# Nanobody substitutions against a bacterial DNA polymerase beta domain protein region

Target, a bacterial DNA polymerase beta domain protein region: MLHEKLLGSVKILSVDYDALINKLKEISFFIKEKNSKVIKIMLFGSFARGDYTPESDVDIMIIVKNSEKPFLFRADEFLDYFKEVPFDVNIIVYTKDEIEKMEKDNNIFIKEVLSYAVELG

Starting nanobody, numbered sequentially rather than by an antibody scheme: EVQLVESGGGLVQPGRSLTLSCAASGFNVIELVMGWYRQAPGKQRELVAAIEDDVASYADSVKGRFTISRDNAKNSIYLQMNSLRPEDTALYYCAAINVYLNPLDLYWGQGTQVTVSS

Backbone model:
Amino acid sequence: MLHEKLLGSVKILSVDYDALINKLKEISFFIKEKNSKVIKIMLFGSFARGDYTPESDVDIMIIVKNSEKPFLFRADEFLDYFKEVPFDVNIIVYTKDEIEKMEKDNNIFIKEVLSYAVELG
Amino acid sequence: EVQLVESGGGLVQPGRSLTLSCAASGFNVIELVMGWYRQAPGKQRELVAAIEDDVASYADSVKGRFTISRDNAKNSIYLQMNSLRPEDTALYYCAAINVYLNPLDLYWGQGTQVTVSS
């Protein structure tokens, strides 16, 4: 997923993209098995667009049937699934109704994300 | 432009109470998801409480002791902290996010210090 090579005292980092995507799909399958409320898991941001660097964050969107938690608390239950991922992971969780409202309103953020996002599960 | 100003921090003895306030400007608090974070020395910033559409949630470490609330008329949120413990000592930050515009970027206040010691 993330390779380190030493050239003298300098570290050179590179991304194994296929290994990262395969790991994220494995994690997403496991999340959906353990959490029946999860409808879909998507990768967005630089790793989905293809303009990533070794310092890029992994941006994950999870769509759930419903949630009884404020937005800021929704990601907590999913964080540990990504602990083996050697990048900073950002998780945002929307309900199905929230996504539908954003689409109906022609929301710029969600329309852009959905135009390139990679479905993981 | 969203601006957040915290107040109400201070030095208190264990078992006592404090109320933190966060006044918002630039947006109505009803349009934002808002919360309180804290950062103790040498630790990562952690989410303590959050409120959205009158639904509140809390970190396990503060459940039953802390209460978040919103006052739309004053465009403010509050954190009522009861039964304070030394481990609650931290710099407390108000935070806000518009989940429909920029769900990866939070607005932050400058923070207010809470110190709990005997």

All structures and effects described here are model predictions, and none has been tested by experiment.

## CDR2 and CDR3 around the target's 69–73 segment

The first mutant is p.Tyr58Phe/p.Leu106Phe. Once this pair is in the sequence, affinity is predicted to be lower. Binder residue 58, in CDR2, only grazes target Phe73, with or without its hydroxyl. In CDR3, Phe106 rests against target Leu72, which the leucine hardly reached. Binder Ile97 gains target Phe71, while binder Pro103 loses target Tyr94. The larger ring may shift CDR3, but the two substitutions are not separated. The starting sequence remains the working design.

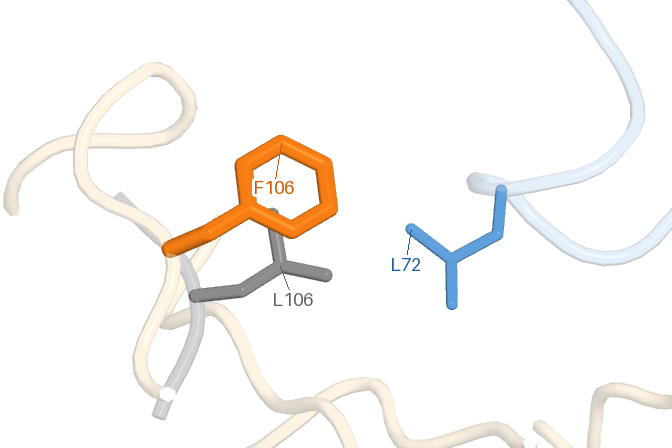
Binder p.Leu106Phe beside target Leu72, with the old side chain gray, the new one orange and the target blue, as in all close-ups. Only one of the repeated predictions is pictured each time, with dashes for its possible hydrogen bonds; a bond that most other predictions lack is treated as absent in the text.

The CDR2 substitution p.Ser57Met is predicted to be favorable for binding. Serine already lies against target Pro70 and Phe73; methionine keeps both and extends to Lys69. Binder Leu104 also picks up target Asn90. The hydrocarbon stem of a lysine is a useful packing surface, so the longer side chain probably helps by covering more nonpolar area. Met57 enters the working design.

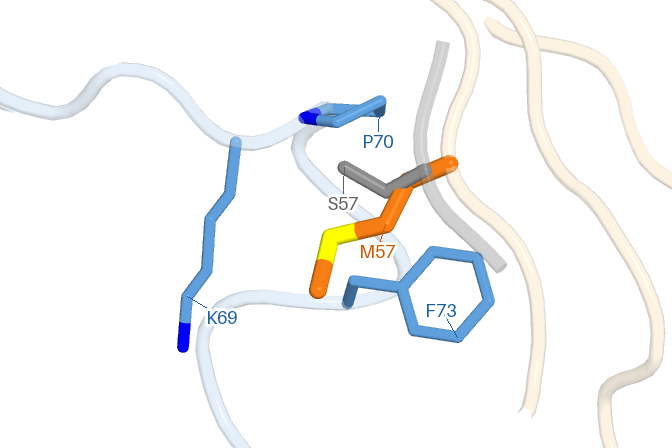
Binder p.Ser57Met with target Lys69, Pro70 and Phe73.

Following p.Glu52Gln/p.Met57Tyr, modelled binding to the target is enhanced. Binder Glu52 sits near the like charge of target Glu98, and its salt bridge to target Arg74 in the starting model is already absent from the Met57 design. Neutral Gln52 hydrogen-bonds to Glu98 while keeping the contact with target Pro70 and the hydrogen bond to the Phe71 backbone. Tyr57 covers the same residues as methionine.

In CDR3, Val99, Tyr100 and Leu106 gain packing against target Tyr94, Lys101 and Leu72, respectively, and Leu104 loses Asn90. Trading repulsion for a hydrogen bond is a plausible reason for the gain, though neither substitution is tested alone. Both are carried forward.

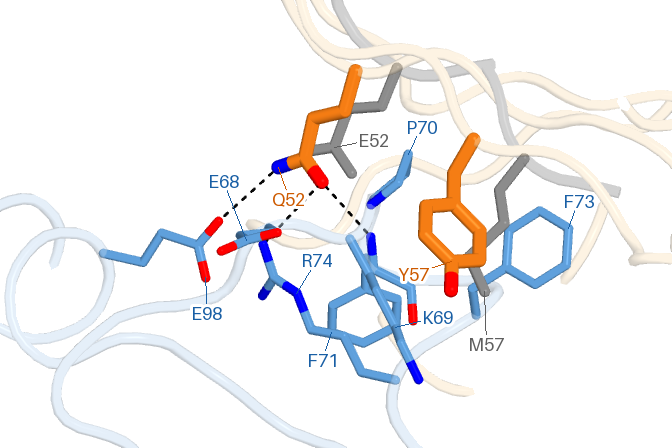
Binder p.Glu52Gln/p.Met57Tyr with target Lys69, Pro70, Phe71, Phe73, Arg74 and Glu98.

Applied to the working design, p.Ala56Val is computed to be roughly binding-neutral. Either side chain at this CDR2 position merely brushes target Pro70, so the added methyl groups apparently find little to bury. Ala56 stays.

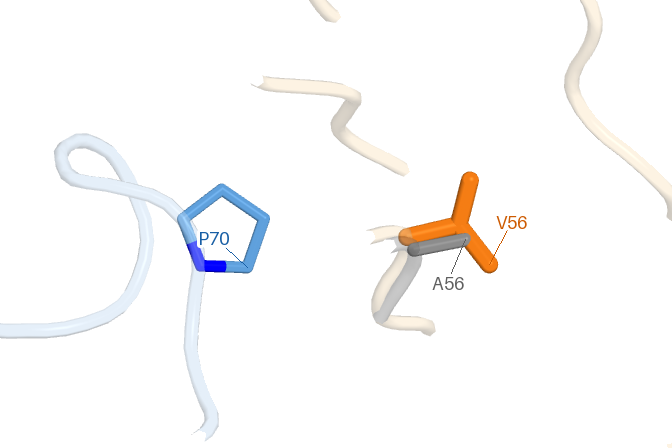
Binder p.Ala56Val near target Pro70.

The substitution p.Tyr57Thr leaves the binder's predicted hold on the target looser than in the working design. Threonine still meets target Pro70 and Phe73 but, like the original serine, falls short of Lys69. This supports the inference that reach matters at position 57. Tyr57 is retained.

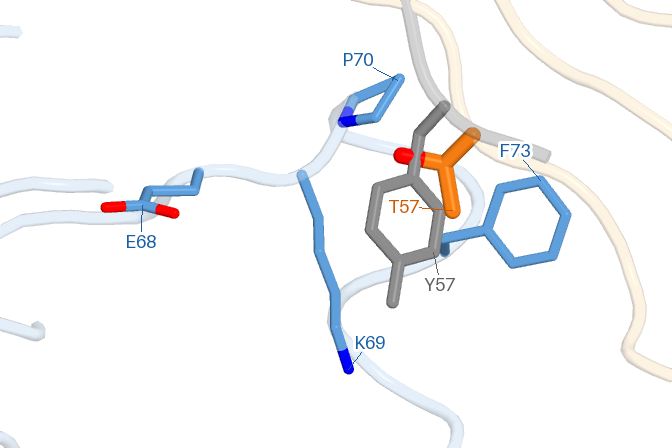
Binder p.Tyr57Thr with target Glu68, Lys69, Pro70 and Phe73.

## CDR1 and other positions facing target Phe71, Leu72 and Phe73

In the p.Val33Trp mutant, predicted engagement of the target wanes sharply. Val33, in CDR1, sits against target Phe71 and Leu72. Tryptophan keeps Phe71, leaves Leu72 and reaches Tyr94, Glu98 and Met102. Binder Val99 meanwhile loses its packing against Phe71 and Tyr94, along with its backbone hydrogen bond to Tyr94.

The indole seems to take space that CDR3 needs. New contacts from binder Ile97 to target Phe71 and binder Asn102 to target Phe109 evidently do not compensate, nor does a hydrogen bond from the Val99 backbone to target Asn107. Val33 stays.

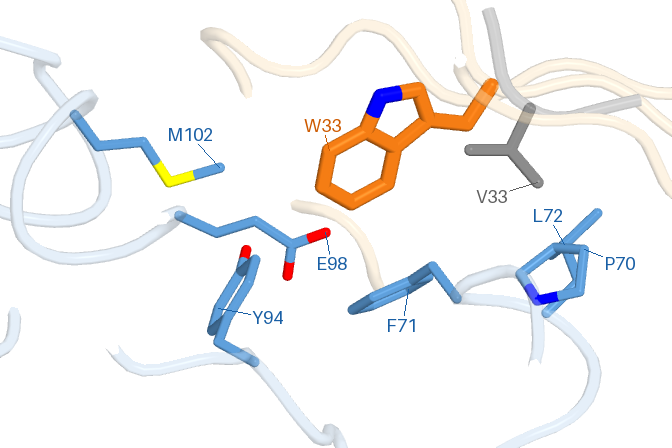
Binder p.Val33Trp with target Phe71, Leu72, Tyr94, Glu98 and Met102.

Once p.Tyr58Thr is in the sequence, affinity is expected to be essentially unchanged. Threonine, like tyrosine, only skims target Phe73, and neighboring binder Ala59 now settles against that ring. An aromatic side chain appears dispensable at 58, which hints that Phe106 was the costlier half of the first mutant. The working design keeps Tyr58.

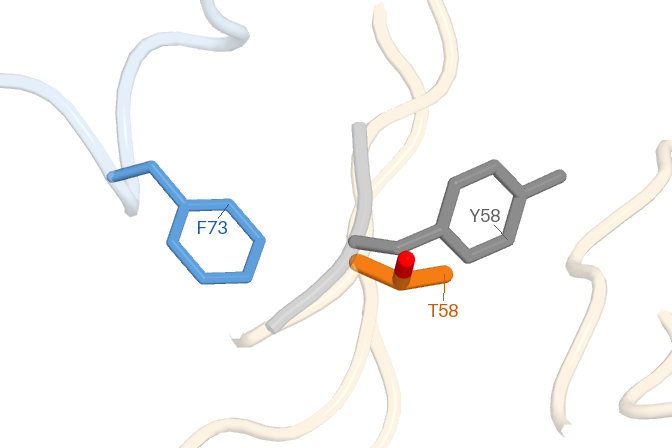
Binder p.Tyr58Thr near target Phe73.

The pair p.Val33Ala/p.Leu106Trp is predicted to be strongly unfavorable for binding. Alanine scarcely reaches target Phe71 and Leu72, while Trp106 contacts Leu72 as leucine did. Binder Ile97 trades target Leu72 for Phe71, Val99 loses packing against target Tyr94, and Gln52 loses its hydrogen bond to target Glu98. A gap at 33, crowding at 106, or both could unsettle this hydrophobic patch. Neither substitution is kept.

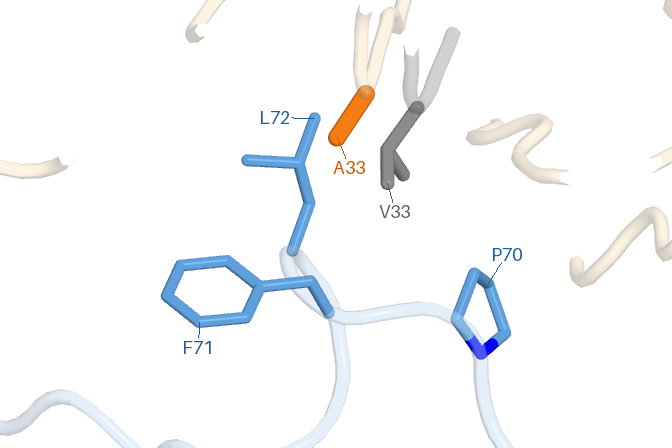
Binder p.Val33Ala with target Pro70, Phe71 and Leu72.

## The middle of CDR3 and the CDR2 contact face

Following p.Leu104Gln, computed binding is largely unaltered. This CDR3 residue keeps its contact with target Phe44, and the new amide hydrogen-bonds to target Asp59. Polar groups must shed water to pair up, which may cancel the benefit of the bond. Leu104 remains.

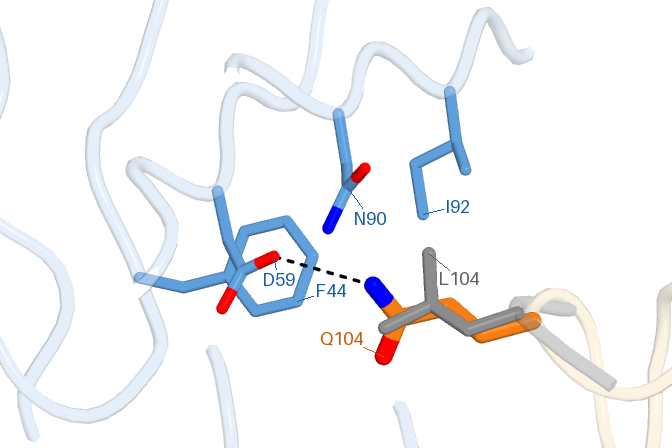
Binder p.Leu104Gln with target Phe44, Asp59, Asn90 and Ile92.

Applied to the working design, p.Ala50Phe/p.Tyr100Ile is predicted to disfavor binding heavily. Beforehand, Ala50 in CDR2 nestles against target Pro70, Leu72 and Phe73. Tyr100 in CDR3 lies along target Glu98, Lys101 and Met102, with its backbone hydrogen-bonded to Asn107. The mutant cannot be placed reliably on the target, so its contacts are unknown. Crowding at 50 and loss of the ring at 100 are both possible causes, and the pair is dropped.

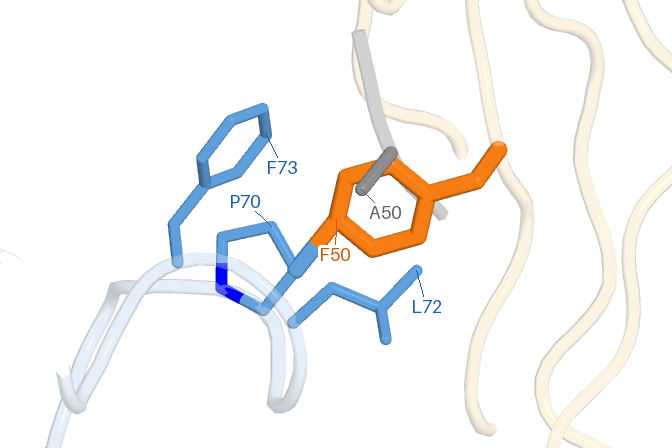
Binder p.Ala50Phe with target Pro70, Leu72 and Phe73.

The combination p.Tyr57Gly/p.Val99Leu leaves the modelled hold on the target looser. With no side chain, Gly57 loses target Lys69 and makes only glancing contact with Pro70 and Phe73. Leu99 still lies against target Phe71 and Tyr94, but its backbone no longer hydrogen-bonds to Tyr94. Either loss could contribute, and the first agrees with the Thr57 result. The working design is unchanged.

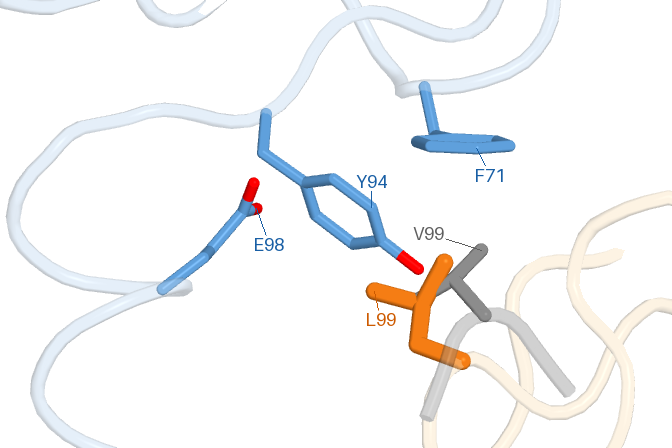
Binder p.Val99Leu with target Phe71, Tyr94 and Glu98.

Engagement of the target by the p.Ala50Leu mutant falls steeply in the prediction. No trustworthy bound arrangement emerges, this time from a single substitution. The methyl of Ala50 probably fills the available space against target Pro70, Leu72 and Phe73, leaving no room for a large side chain, even a hydrophobic one. That reading also fits the mutant containing Phe50. Ala50 is kept.

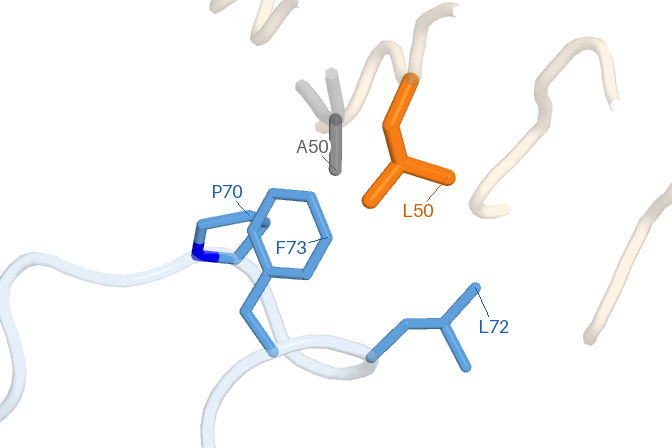
Binder p.Ala50Leu with target Pro70, Leu72 and Phe73.

Once p.Gln52Phe/p.Tyr57Asn is in the sequence, affinity is predicted to be far lower. The modelled complex is too uncertain for contacts to be read. Phenylalanine lacks the amide with which Gln52 can bond to target Glu98 and the Phe71 backbone. Asparagine is shorter and more polar than the tyrosine spanning target Lys69, Pro70 and Phe73. Both changes could plausibly hurt, and neither is adopted.

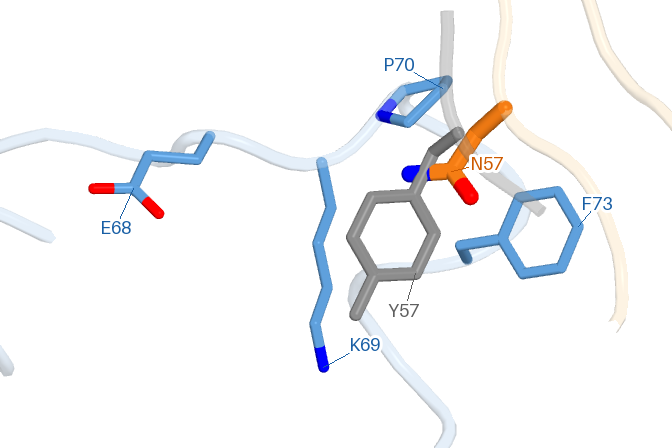
Binder p.Tyr57Asn with target Glu68, Lys69, Pro70 and Phe73.

## CDR3 and CDR2 along the target's helices and strands

The CDR3 substitution p.Val99Ile is computed to be favorable for binding. Like valine, isoleucine lies against target Phe71 and Tyr94 and keeps the backbone hydrogen bond to Tyr94, so the contacts alone do not explain the gain. One inference is that the extra carbon improves the fit while beta-branching preserves the backbone shape. Leucine lacks that branching, and the mutant containing Leu99 lost the hydrogen bond. Ile99 joins the working design.

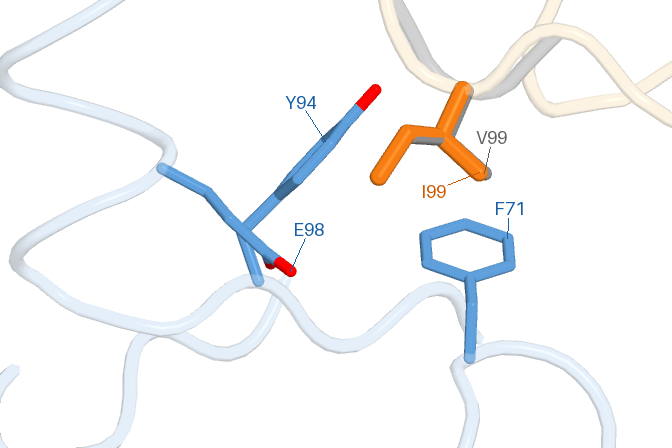
Binder p.Val99Ile with target Phe71, Tyr94 and Glu98.

Following p.Ile51Thr/p.Leu106Met, predicted binding is about the same. Residue 51, in CDR2, remains at the fringe of target Pro70, and Met106 takes over leucine's contact with target Leu72. A flexible nonpolar chain of similar size seems an adequate stand-in at 106. Neither substitution is carried forward.

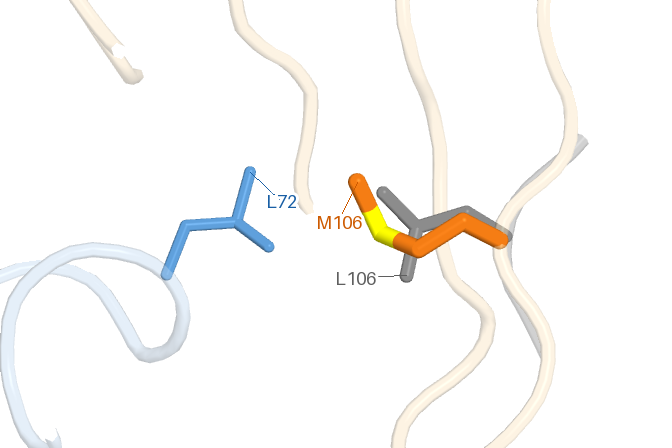
Binder p.Leu106Met beside target Leu72.

Applied to the working design, p.Gln52Ile/p.Tyr100His is expected to disfavor binding strongly. The model finds no dependable placement, so only the old contacts offer clues. An isoleucine side chain cannot hydrogen-bond to target Glu98 or the Phe71 backbone, and histidine offers a smaller, more polar ring to target Glu98, Lys101 and Met102. The share of each is unresolved, and Gln52 and Tyr100 stay.

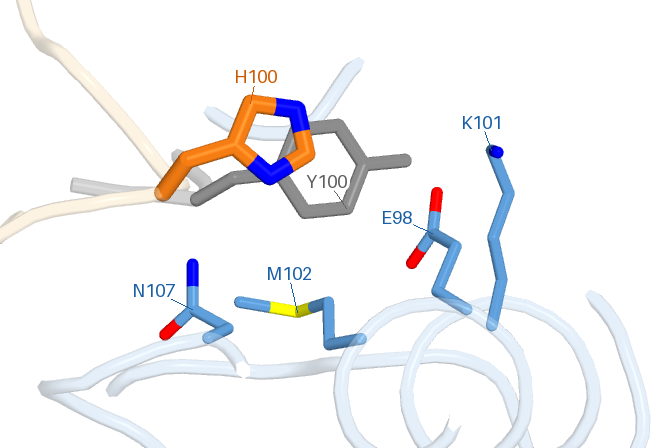
Binder p.Tyr100His with target Glu98, Lys101, Met102 and Asn107.

## The whole interface

The best design of the series carries p.Glu52Gln/p.Ser57Tyr/p.Val99Ile. Its predicted binding is far better than that of the starting sequence, and its interface is modelled with confidence.

Final nanobody: EVQLVESGGGLVQPGRSLTLSCAASGFNVIELVMGWYRQAPGKQRELVAAIQDDVAYYADSVKGRFTISRDNAKNSIYLQMNSLRPEDTALYYCAAINIYLNPLDLYWGQGTQVTVSS

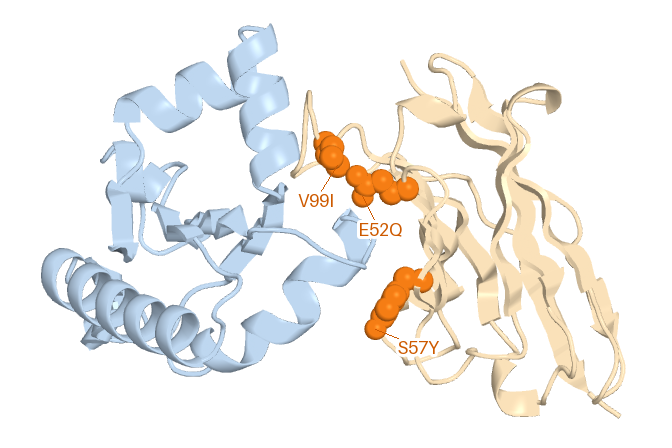
The final complex, with the target pale blue, the binder pale orange and the substituted side chains Gln52, Tyr57 and Ile99 as orange spheres.

The predictions favor a closely fitted, mostly nonpolar surface around target Pro70, Phe71, Leu72 and Phe73. The binder supplies it through Val33, framework Leu47, Ala50, Ile97 and Leu106. Size matters here: the models prefer a very small residue at 50 and a compact hydrophobic one at 33, and accept leucine or methionine at 106. Position 57 does best with a side chain long enough to reach target Lys69, such as tyrosine or methionine. At 52, a neutral amide appears to suit target Glu98 and the Phe71 backbone, although that evidence comes entirely from paired substitutions.

In CDR3, the predictions favor beta-branched isoleucine at 99, against target Phe71 and Tyr94, with its backbone hydrogen bond intact. The best design also keeps Tyr100 along the target helix bearing Glu98, Lys101 and Met102, and Pro103 against target Phe71, Ile92, Tyr94 and Phe109. Binder positions 51, 56, 58 and 104 each tolerate a substitution without predicted gain.

The models argue against bulk at 33 or 50 and against short side chains at 57. Less certainly, they disfavor aromatic rings at 106 and acidic or purely hydrophobic residues at 52. An added contact seems to be worth little if it displaces those that CDR3 already makes.